The starting design is a 94-residue minibinder against a ThiS family protein from Hydrocarboniphaga.

Target sequence: MESMNTITIRFWGITARLAGAEQRVLQLSAGARVADAVEHLRLDATLSGELPRCAYAVGDDMVGLDHPLADGDELSVLPPVSGG

Starting binder sequence: QPKRRVRELRSPEDERFLLEVSGDIRALRERLLRLRRNRIEFELRKNGVVVEVTSDKHRKTFTVRFSDENLASEERIDQLISFIRARAEEKLSQ

Predicted complex (target, then binder):
Amino acid sequence: MESMNTITIRFWGITARLAGAEQRVLQLSAGARVADAVEHLRLDATLSGELPRCAYAVGDDMVGLDHPLADGDELSVLPPVSGG
Amino acid sequence: QPKRRVRELRSPEDERFLLEVSGDIRALRERLLRLRRNRIEFELRKNGVVVEVTSDKHRKTFTVRFSDENLASEERIDQLISFIRARAEEKLSQ
């Protein structure tokens, strides 16, 4: 029996337009980290170029790629805001 | 006593970190002051921003936590500020 966590990805700013949605739901295995969600998103060619400059948050906390993800977590993808 | 002071002064990584965090914290504080308005107040802490949102019937408080990486450049500070504002506005509407 595989244990899977449901993660809601929220897209902010230009990443919402590139994703074509304000959010996506991912299923990730237990023990997954933010990096694993980002690798999944990198498969989307429209997002992949922006992701290296993004910051990430879980709930209200700004986090790094090594941060663990738990079932029900909300992961925000925060692009650079400068440039207009 | 003098020995401890000399040791503290001879830890340049600690001094540089304190100076950089202090300068970056000042920049963050200045941006938060520009975001402040009637229903949204901010209190800057070492590793977080306490946000107070007041609606007609109640007051909500939450903390946006961050690390030195979020203060490492103007771009990163902009991302942090944008997130803080967006979360505050969301909670105000709830």
């Amino acid at each position: 029996m595989e244990s899977m966590n449901t993660i809601t990805i929220r897209f902010w700013g230009i990443t919402a337009r590139l994703a074509g949605a304000e959010q996506r739901v991912l299923q990730l295995s237990a023990g997954a980290r933010v990096a694993d969600a980002v690798e999944h998103l990198r498969l989307d060619a429209t997002l992949s170029g922006e992701l290296p400059r993004c910051a990430y948050a879980v709930g209200d906390d700004m986090v790094g790629l090594d941060h663990p993800l738990a079932d029900g977590d909300e992961l925000s993808v925060l692009p650079p805001v400068s440039g207009g | 006593q003098p020995k401890r002071r000399v040791r503290e002064l001879r830890s340049p990584e600690d001094e540089r970190f304190l100076l950089e965090v202090s300068g970056d914290i000042r920049a963050l504080r200045e941006r938060l002051l520009r975001l402040r308005r009637n229903r949204i107040e901010f209190e800057l802490r070492k590793n977080g921003v306490v946000v107070e949102v007041t609606s007609d019937k109640h007051r909500k408080t939450f903390t946006v936590r961050f690390s030195d990486e979020n203060l490492a450049s103007e771009e990163r500070i902009d991302q942090l500020i944008s997130f803080i504002r967006a979360r505050a506005e969301e909670k105000l509407s709830q």

All structures and binding effects described here come from computation, not experiment.

The binder sits on the target through strand 3 and helix 4. On the strand, R65 forms backbone hydrogen bonds with target D60 and M62 and a salt bridge with target D61. Binder F66, N70, L80 and F83 surround target M62. Along the helix, Q79 hydrogen-bonds to the target backbone, while E75, R87, E90 and K91 form salt bridges. Every edit is to the binder, and each design is compared with the reference, the best design so far.

## Design 1

F62D/R65K/F66V/R76M comes out far behind the starting design in the prediction. No reliable pose emerges, so the new contacts are unknown. Binder F62 originally lies against target D60, where an aspartate could be repelled, and valine offers target M62 less surface than F66 does. Either could contribute, as could the other edits.

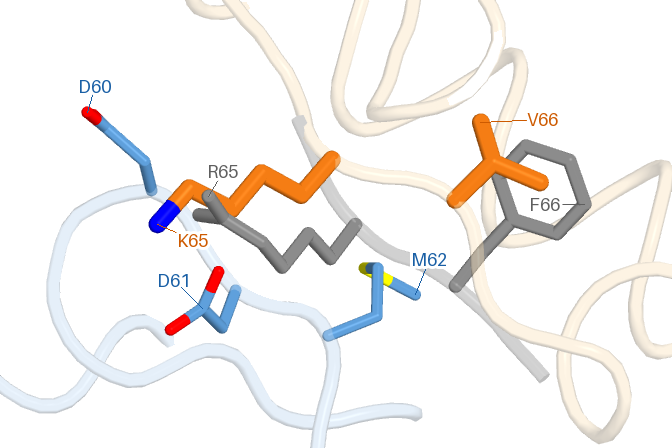
R65K and F66V beside target D60, D61 and M62, with old side chains gray, new ones orange and target residues blue. Each close-up shows one of several predicted models, with close polar atoms joined by dashes; a bond that most other predictions lack is treated as absent in the text.

## Design 2

With T63K/V64Y/R76F/F83M, predicted binding is much weaker, and the binder's placement is uncertain. In the reference, T63 and V64 only graze the target, R76 hydrogen-bonds to the backbone of target C54, and F83 rests on target A57, D60, M62 and L78. Flexible methionine may fill that largely nonpolar patch less well than a ring.

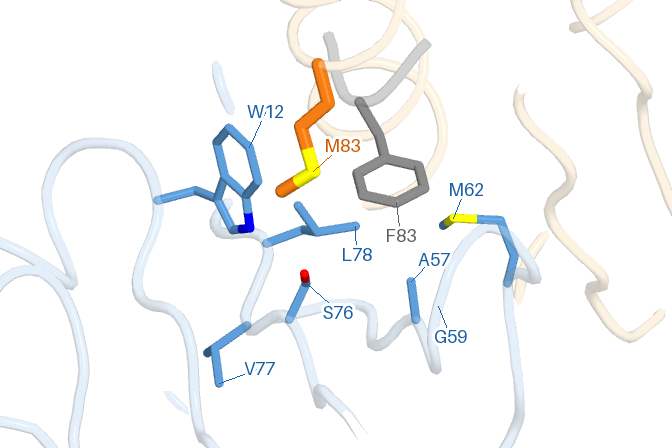
F83M, laid onto the earlier pose, with target A57, M62 and L78.

## Design 3

Predicted affinity falls sharply with F62R/R87N. Binder R62 gains a salt bridge with target D60, but position 87 trades its salt bridges with target D60 and E74 for a hydrogen bond to D60. Binder L80 also leaves target M62. The new charge pair apparently cannot make up for these losses.

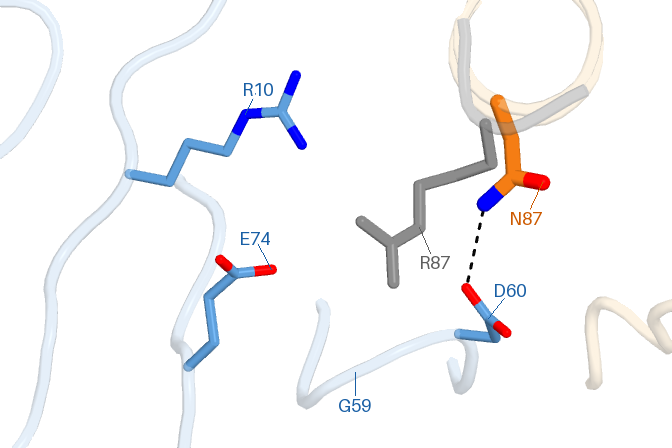
R87N with target R10, D60 and E74.

## Design 4

The modelled interface deteriorates with N70I/S82A. Isoleucine only brushes target M62, against which N70 packs, and A82 is as marginal to target V81 as the serine. Binder R65 gains a backbone hydrogen bond to target D61, but F62, F66 and E75 lose their packing. A more hydrophobic residue does not necessarily fit more closely.

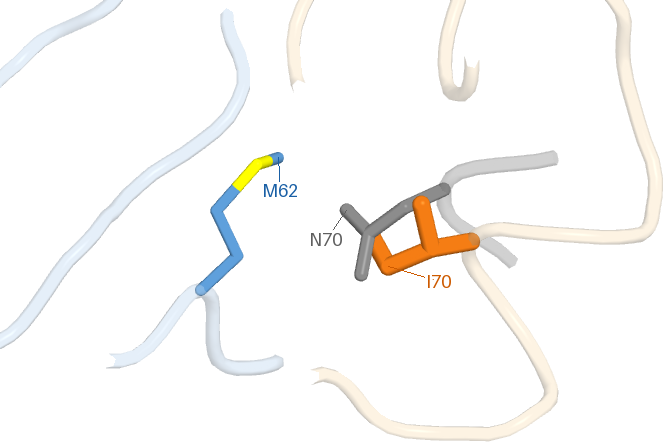
N70I beside target M62.

## Design 5

E20D/D56T/F83L/A86G leaves predicted binding much weaker. The loop positions 20 and 56 make no lasting target contact. Leucine keeps the partners of F83, while glycine largely withdraws from target W12. Binder E75 and K91 lose their salt bridges with target R53 and D60, respectively, so the smaller side chains may alter how helix 4 sits.

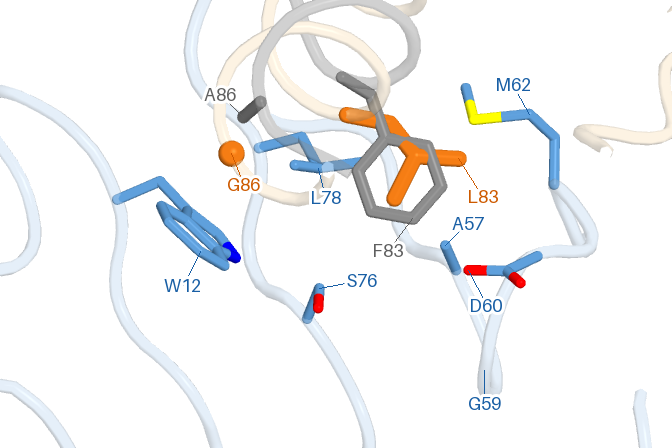
F83L and A86G with target W12, A57, M62 and L78.

## Design 6

A86G/K91R comes out ahead in the prediction and becomes the reference. Arginine preserves the salt bridge with target D60. G86 again has little contact with target W12, but binder F83 and R87 now pack against that tryptophan. Removing the alanine methyl group may let these larger neighbors approach, although the edits are not tested separately.

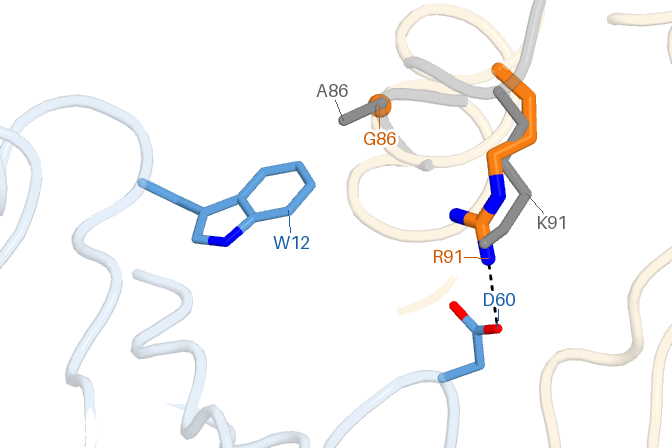
K91R and A86G with target D60 and W12.

## Design 7

For D56T/N70F/L80V/F83L, predicted affinity falls steeply. T56 stays away from the interface, F70 reaches target M62 and V63, and V80 still contacts M62. However, L83 loses target A57, and binder R87 leaves target W12 while gaining a hydrogen bond to the backbone of target G59. Shrinking positions 80 and 83 together may loosen the nonpolar center.

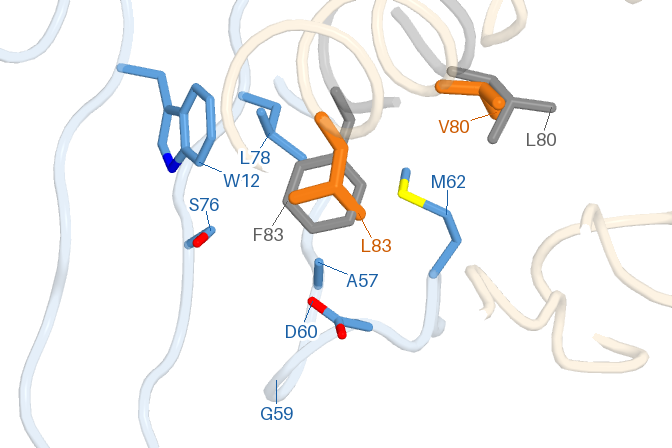
F83L and L80V with target W12, A57, M62 and L78.

## Design 8

V49T/E69A comes out behind in the prediction. Neither position, in strand 2 and helix 3 respectively, holds a steady target contact before or after. The salt bridge between binder R65 and target D61 disappears, but the contacts do not explain why.

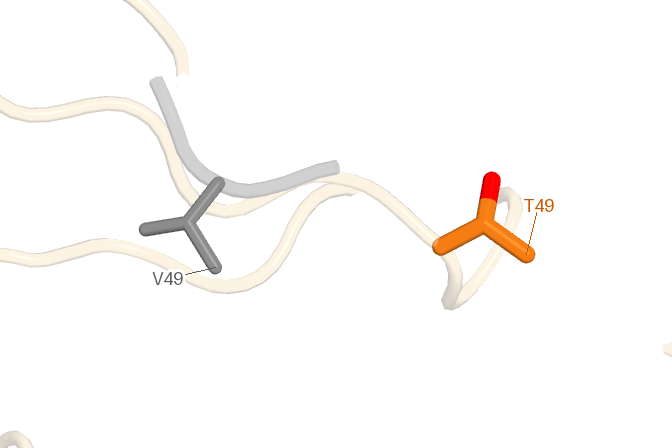
V49T, with the old binder laid onto the new pose and no target residue near enough to draw.

## Design 9

The modelled interface deteriorates severely with F66E/R91Y, and no dependable pose remains. Glutamate puts a charge where F66 covers nonpolar target M62, near the acidic D60 and D61, which is plausibly costly. Tyrosine also cannot reproduce the salt bridge from R91 to target D60.

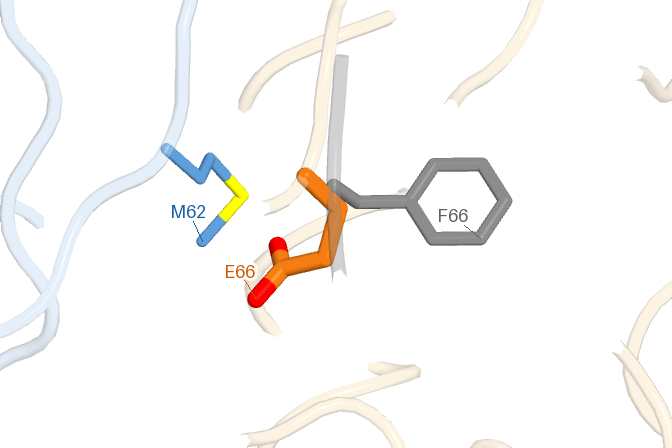
F66E next to target M62.

## Design 10

Q79R/L80M leaves predicted binding about level, and the reference stands. Arginine keeps the glutamine's hydrogen bonds to the backbone of target R53 and L78 and extends its packing to L78 and V81. M80 still meets target M62. Binder E75 gains a hydrogen bond to target V81, while F66 and R76 lose their contacts, so gains and losses may cancel.

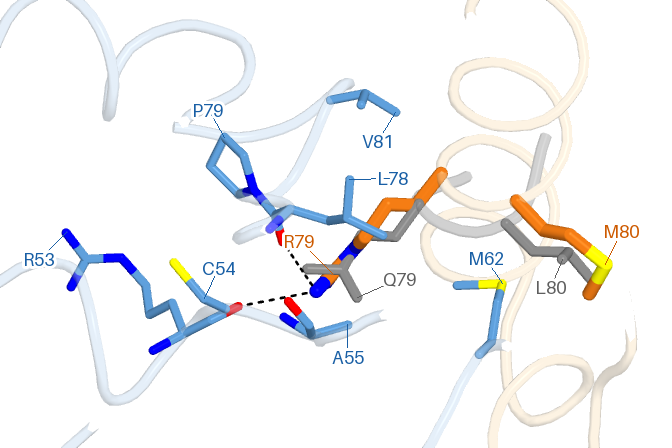
Q79R and L80M with target R53, M62, L78 and V81.

## Design 11

Predicted binding is far weaker with D78K/R87F, and the complex cannot be modelled with confidence. Lysine reverses the charge of a binder residue that lies against target V81. Phenylalanine could in principle pack on target W12, but it cannot replace the salt bridges from R87 to target D60 and E74.

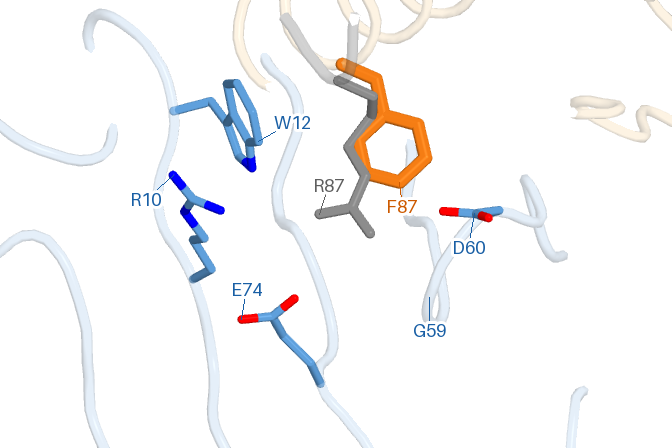
R87F with target R10, W12, D60 and E74.

## Design 12

T63N/R65L/R76V/R87K finishes well behind in the prediction. N63 remains peripheral. L65 loses the salt bridge with target D61 and the backbone bond with D60, and V76 gives up the bond to target C54. K87 keeps target W12 and D60 but not E74, perhaps because lysine spans less than arginine's broad guanidinium group. Binder F83 also leaves target M62.

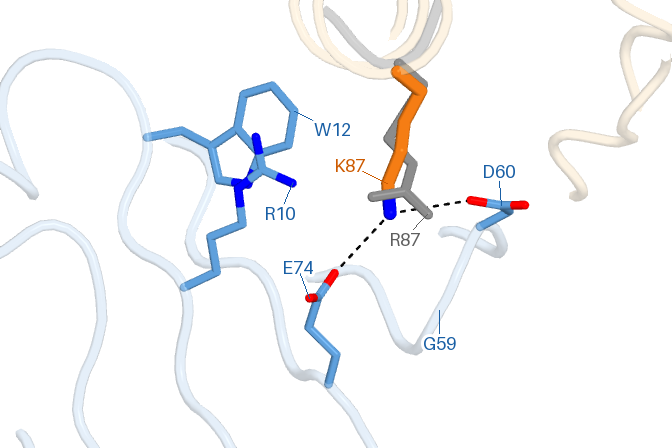
R87K with target R10, W12, D60 and E74.

## Design 13

With Q79E/E90Y, predicted affinity falls a long way. E79 loses the hydrogen bonds to the backbone of target R53 and L78, probably because a carboxylate, unlike glutamine or arginine, cannot donate to carbonyl oxygens. Y90 forfeits the salt bridge with target R10 and finds no steady partner. Binder R65 and R76 also lose polar contacts.

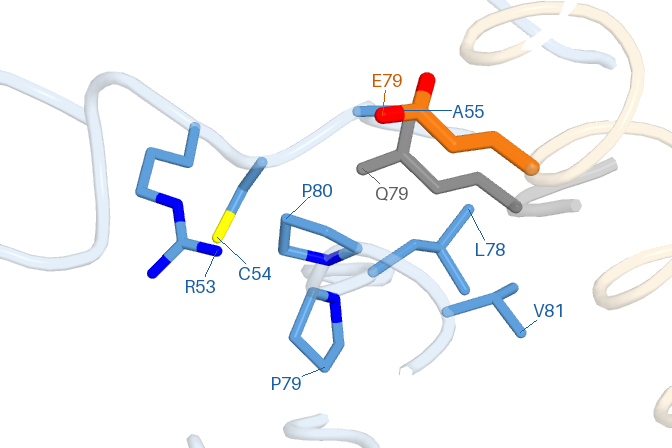
Q79E with target R53, A55, L78 and P80.

## Design 14

R76L/R91E leaves predicted affinity essentially unchanged and is not carried forward. The hydrogen bond to target C54 and the salt bridge from position 91 to target D60 both vanish, suggesting that neither is essential. Binder R87 loses its bridge to target E74 but also moves away from the like-charged target R10, which may compensate.

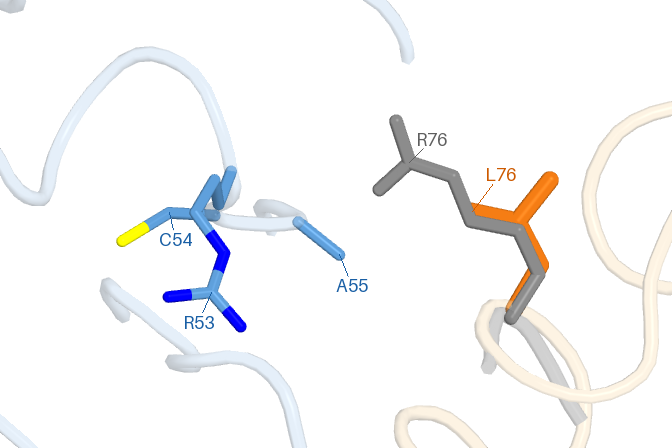
R76L near target R53, C54 and A55.

## Design 15

The modelled interface deteriorates greatly with T63N/R76L/Q79Y/R87H, which yields no trustworthy pose. R76L is tolerated in design 14, so the other edits are likelier causes. Tyrosine may be too bulky to reproduce Q79's bonds to the target backbone, and the shorter, mostly neutral histidine is poorly suited to target D60 and E74.

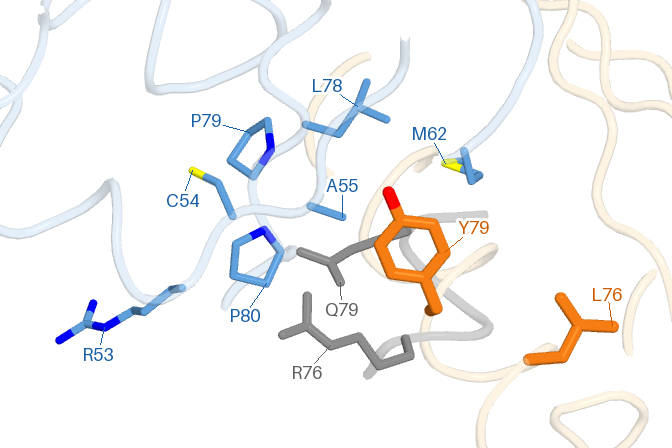
Q79Y and R76L with target R53, C54, A55 and L78.

## Design 16

With E13A/I25L/D78N/S82Y, predicted binding is stronger, and this design becomes the reference. Positions 13 and 25 have no steady target contact. N78 keeps its packing on target V81 and adds a hydrogen bond to that residue's backbone. Where serine makes only glancing contact, Y82 packs against target W12, L78, P79 and V81 and hydrogen-bonds to the backbone of target G13. The two helix 4 edits probably supply the gain, though neither is isolated.

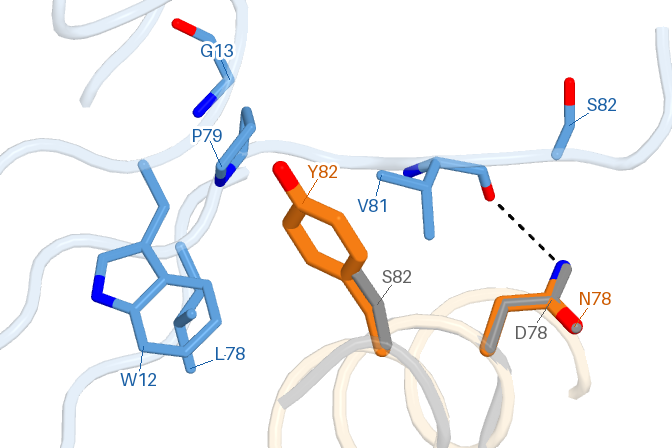
S82Y and D78N with target W12, G13, L78, P79 and V81.

## Design 17

Predicted affinity falls with G23P/N70F. F70 keeps target M62 and adds A55, but binder E75, R76 and L80 lose their contacts with target P80, C54 and M62, respectively. The ring may displace the start of helix 4. Proline makes no steady target contact but could disturb helix 2.

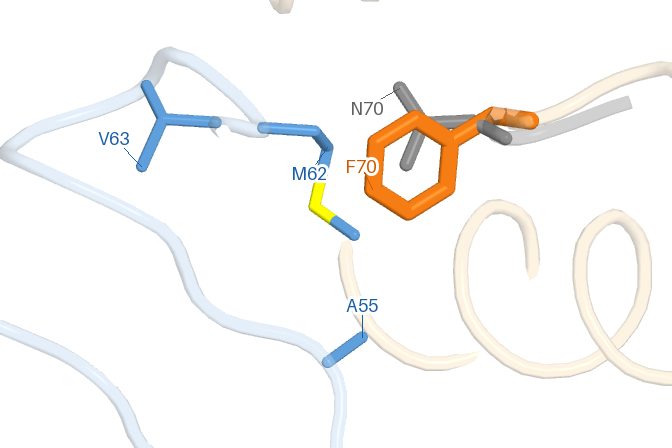
N70F with target A55, M62 and V63.

## Design 18

L9T/E30R/R45Y/Y82M comes out about even in the prediction, and the reference is kept. Positions 9, 30 and 45 stay clear of the target. M82 retains packing on target W12, P79 and V81 but loses L78 and the hydrogen bond to G13. Nonpolar coverage here may therefore matter more than the tyrosine hydroxyl.

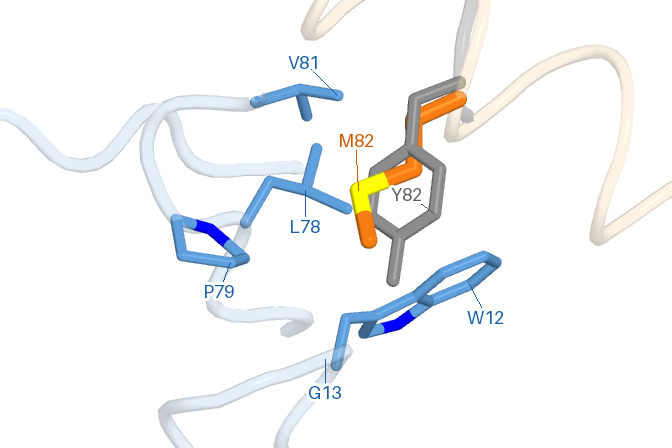
Y82M with target W12, G13, L78, P79 and V81.

## The final design and what the target favors

Design 16 is the best overall, carrying A86G/K91R and E13A/I25L/D78N/S82Y. It comes out ahead of the start in the prediction, and its interface is modelled with confidence.

Final binder sequence: QPKRRVRELRSPADERFLLEVSGDLRALRERLLRLRRNRIEFELRKNGVVVEVTSDKHRKTFTVRFSDENLASEERINQLIYFIRGRAEERLSQ

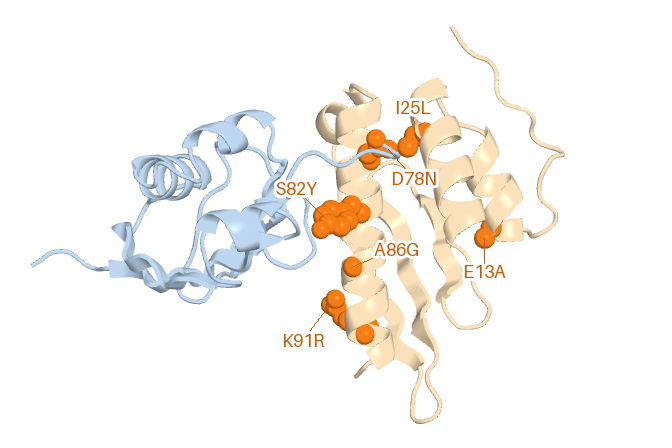
The final complex, with the target pale blue, the binder pale orange and side chains that differ from the start as orange spheres.

The predictions favor broad nonpolar coverage of target W12, M62, L78, P79 and V81. On the binder, this means phenylalanine at 66 and 83, leucine or methionine at 80, and a large side chain such as tyrosine or methionine at 82. Glycine at 86 appears compatible with this packing when F83 is present.

They also favor hydrogen-bond donors facing the target backbone: glutamine or arginine at binder position 79, and possibly asparagine at 78. The charged contacts best retained are binder R65 with target D61, alongside its backbone pairing, binder R87 with target D60 and E74, and binder E90 with target R10. Binder positions 76 and 91 appear more tolerant.

The predictions disfavor replacing binder R87 or F83, putting acidic residues at 62, 66 or 79, and substituting hydrophobic residues for N70. Because every edit is tested in combination, these preferences remain inferences, best supported at 83 and 87, where several different replacements all accompany much weaker predicted binding.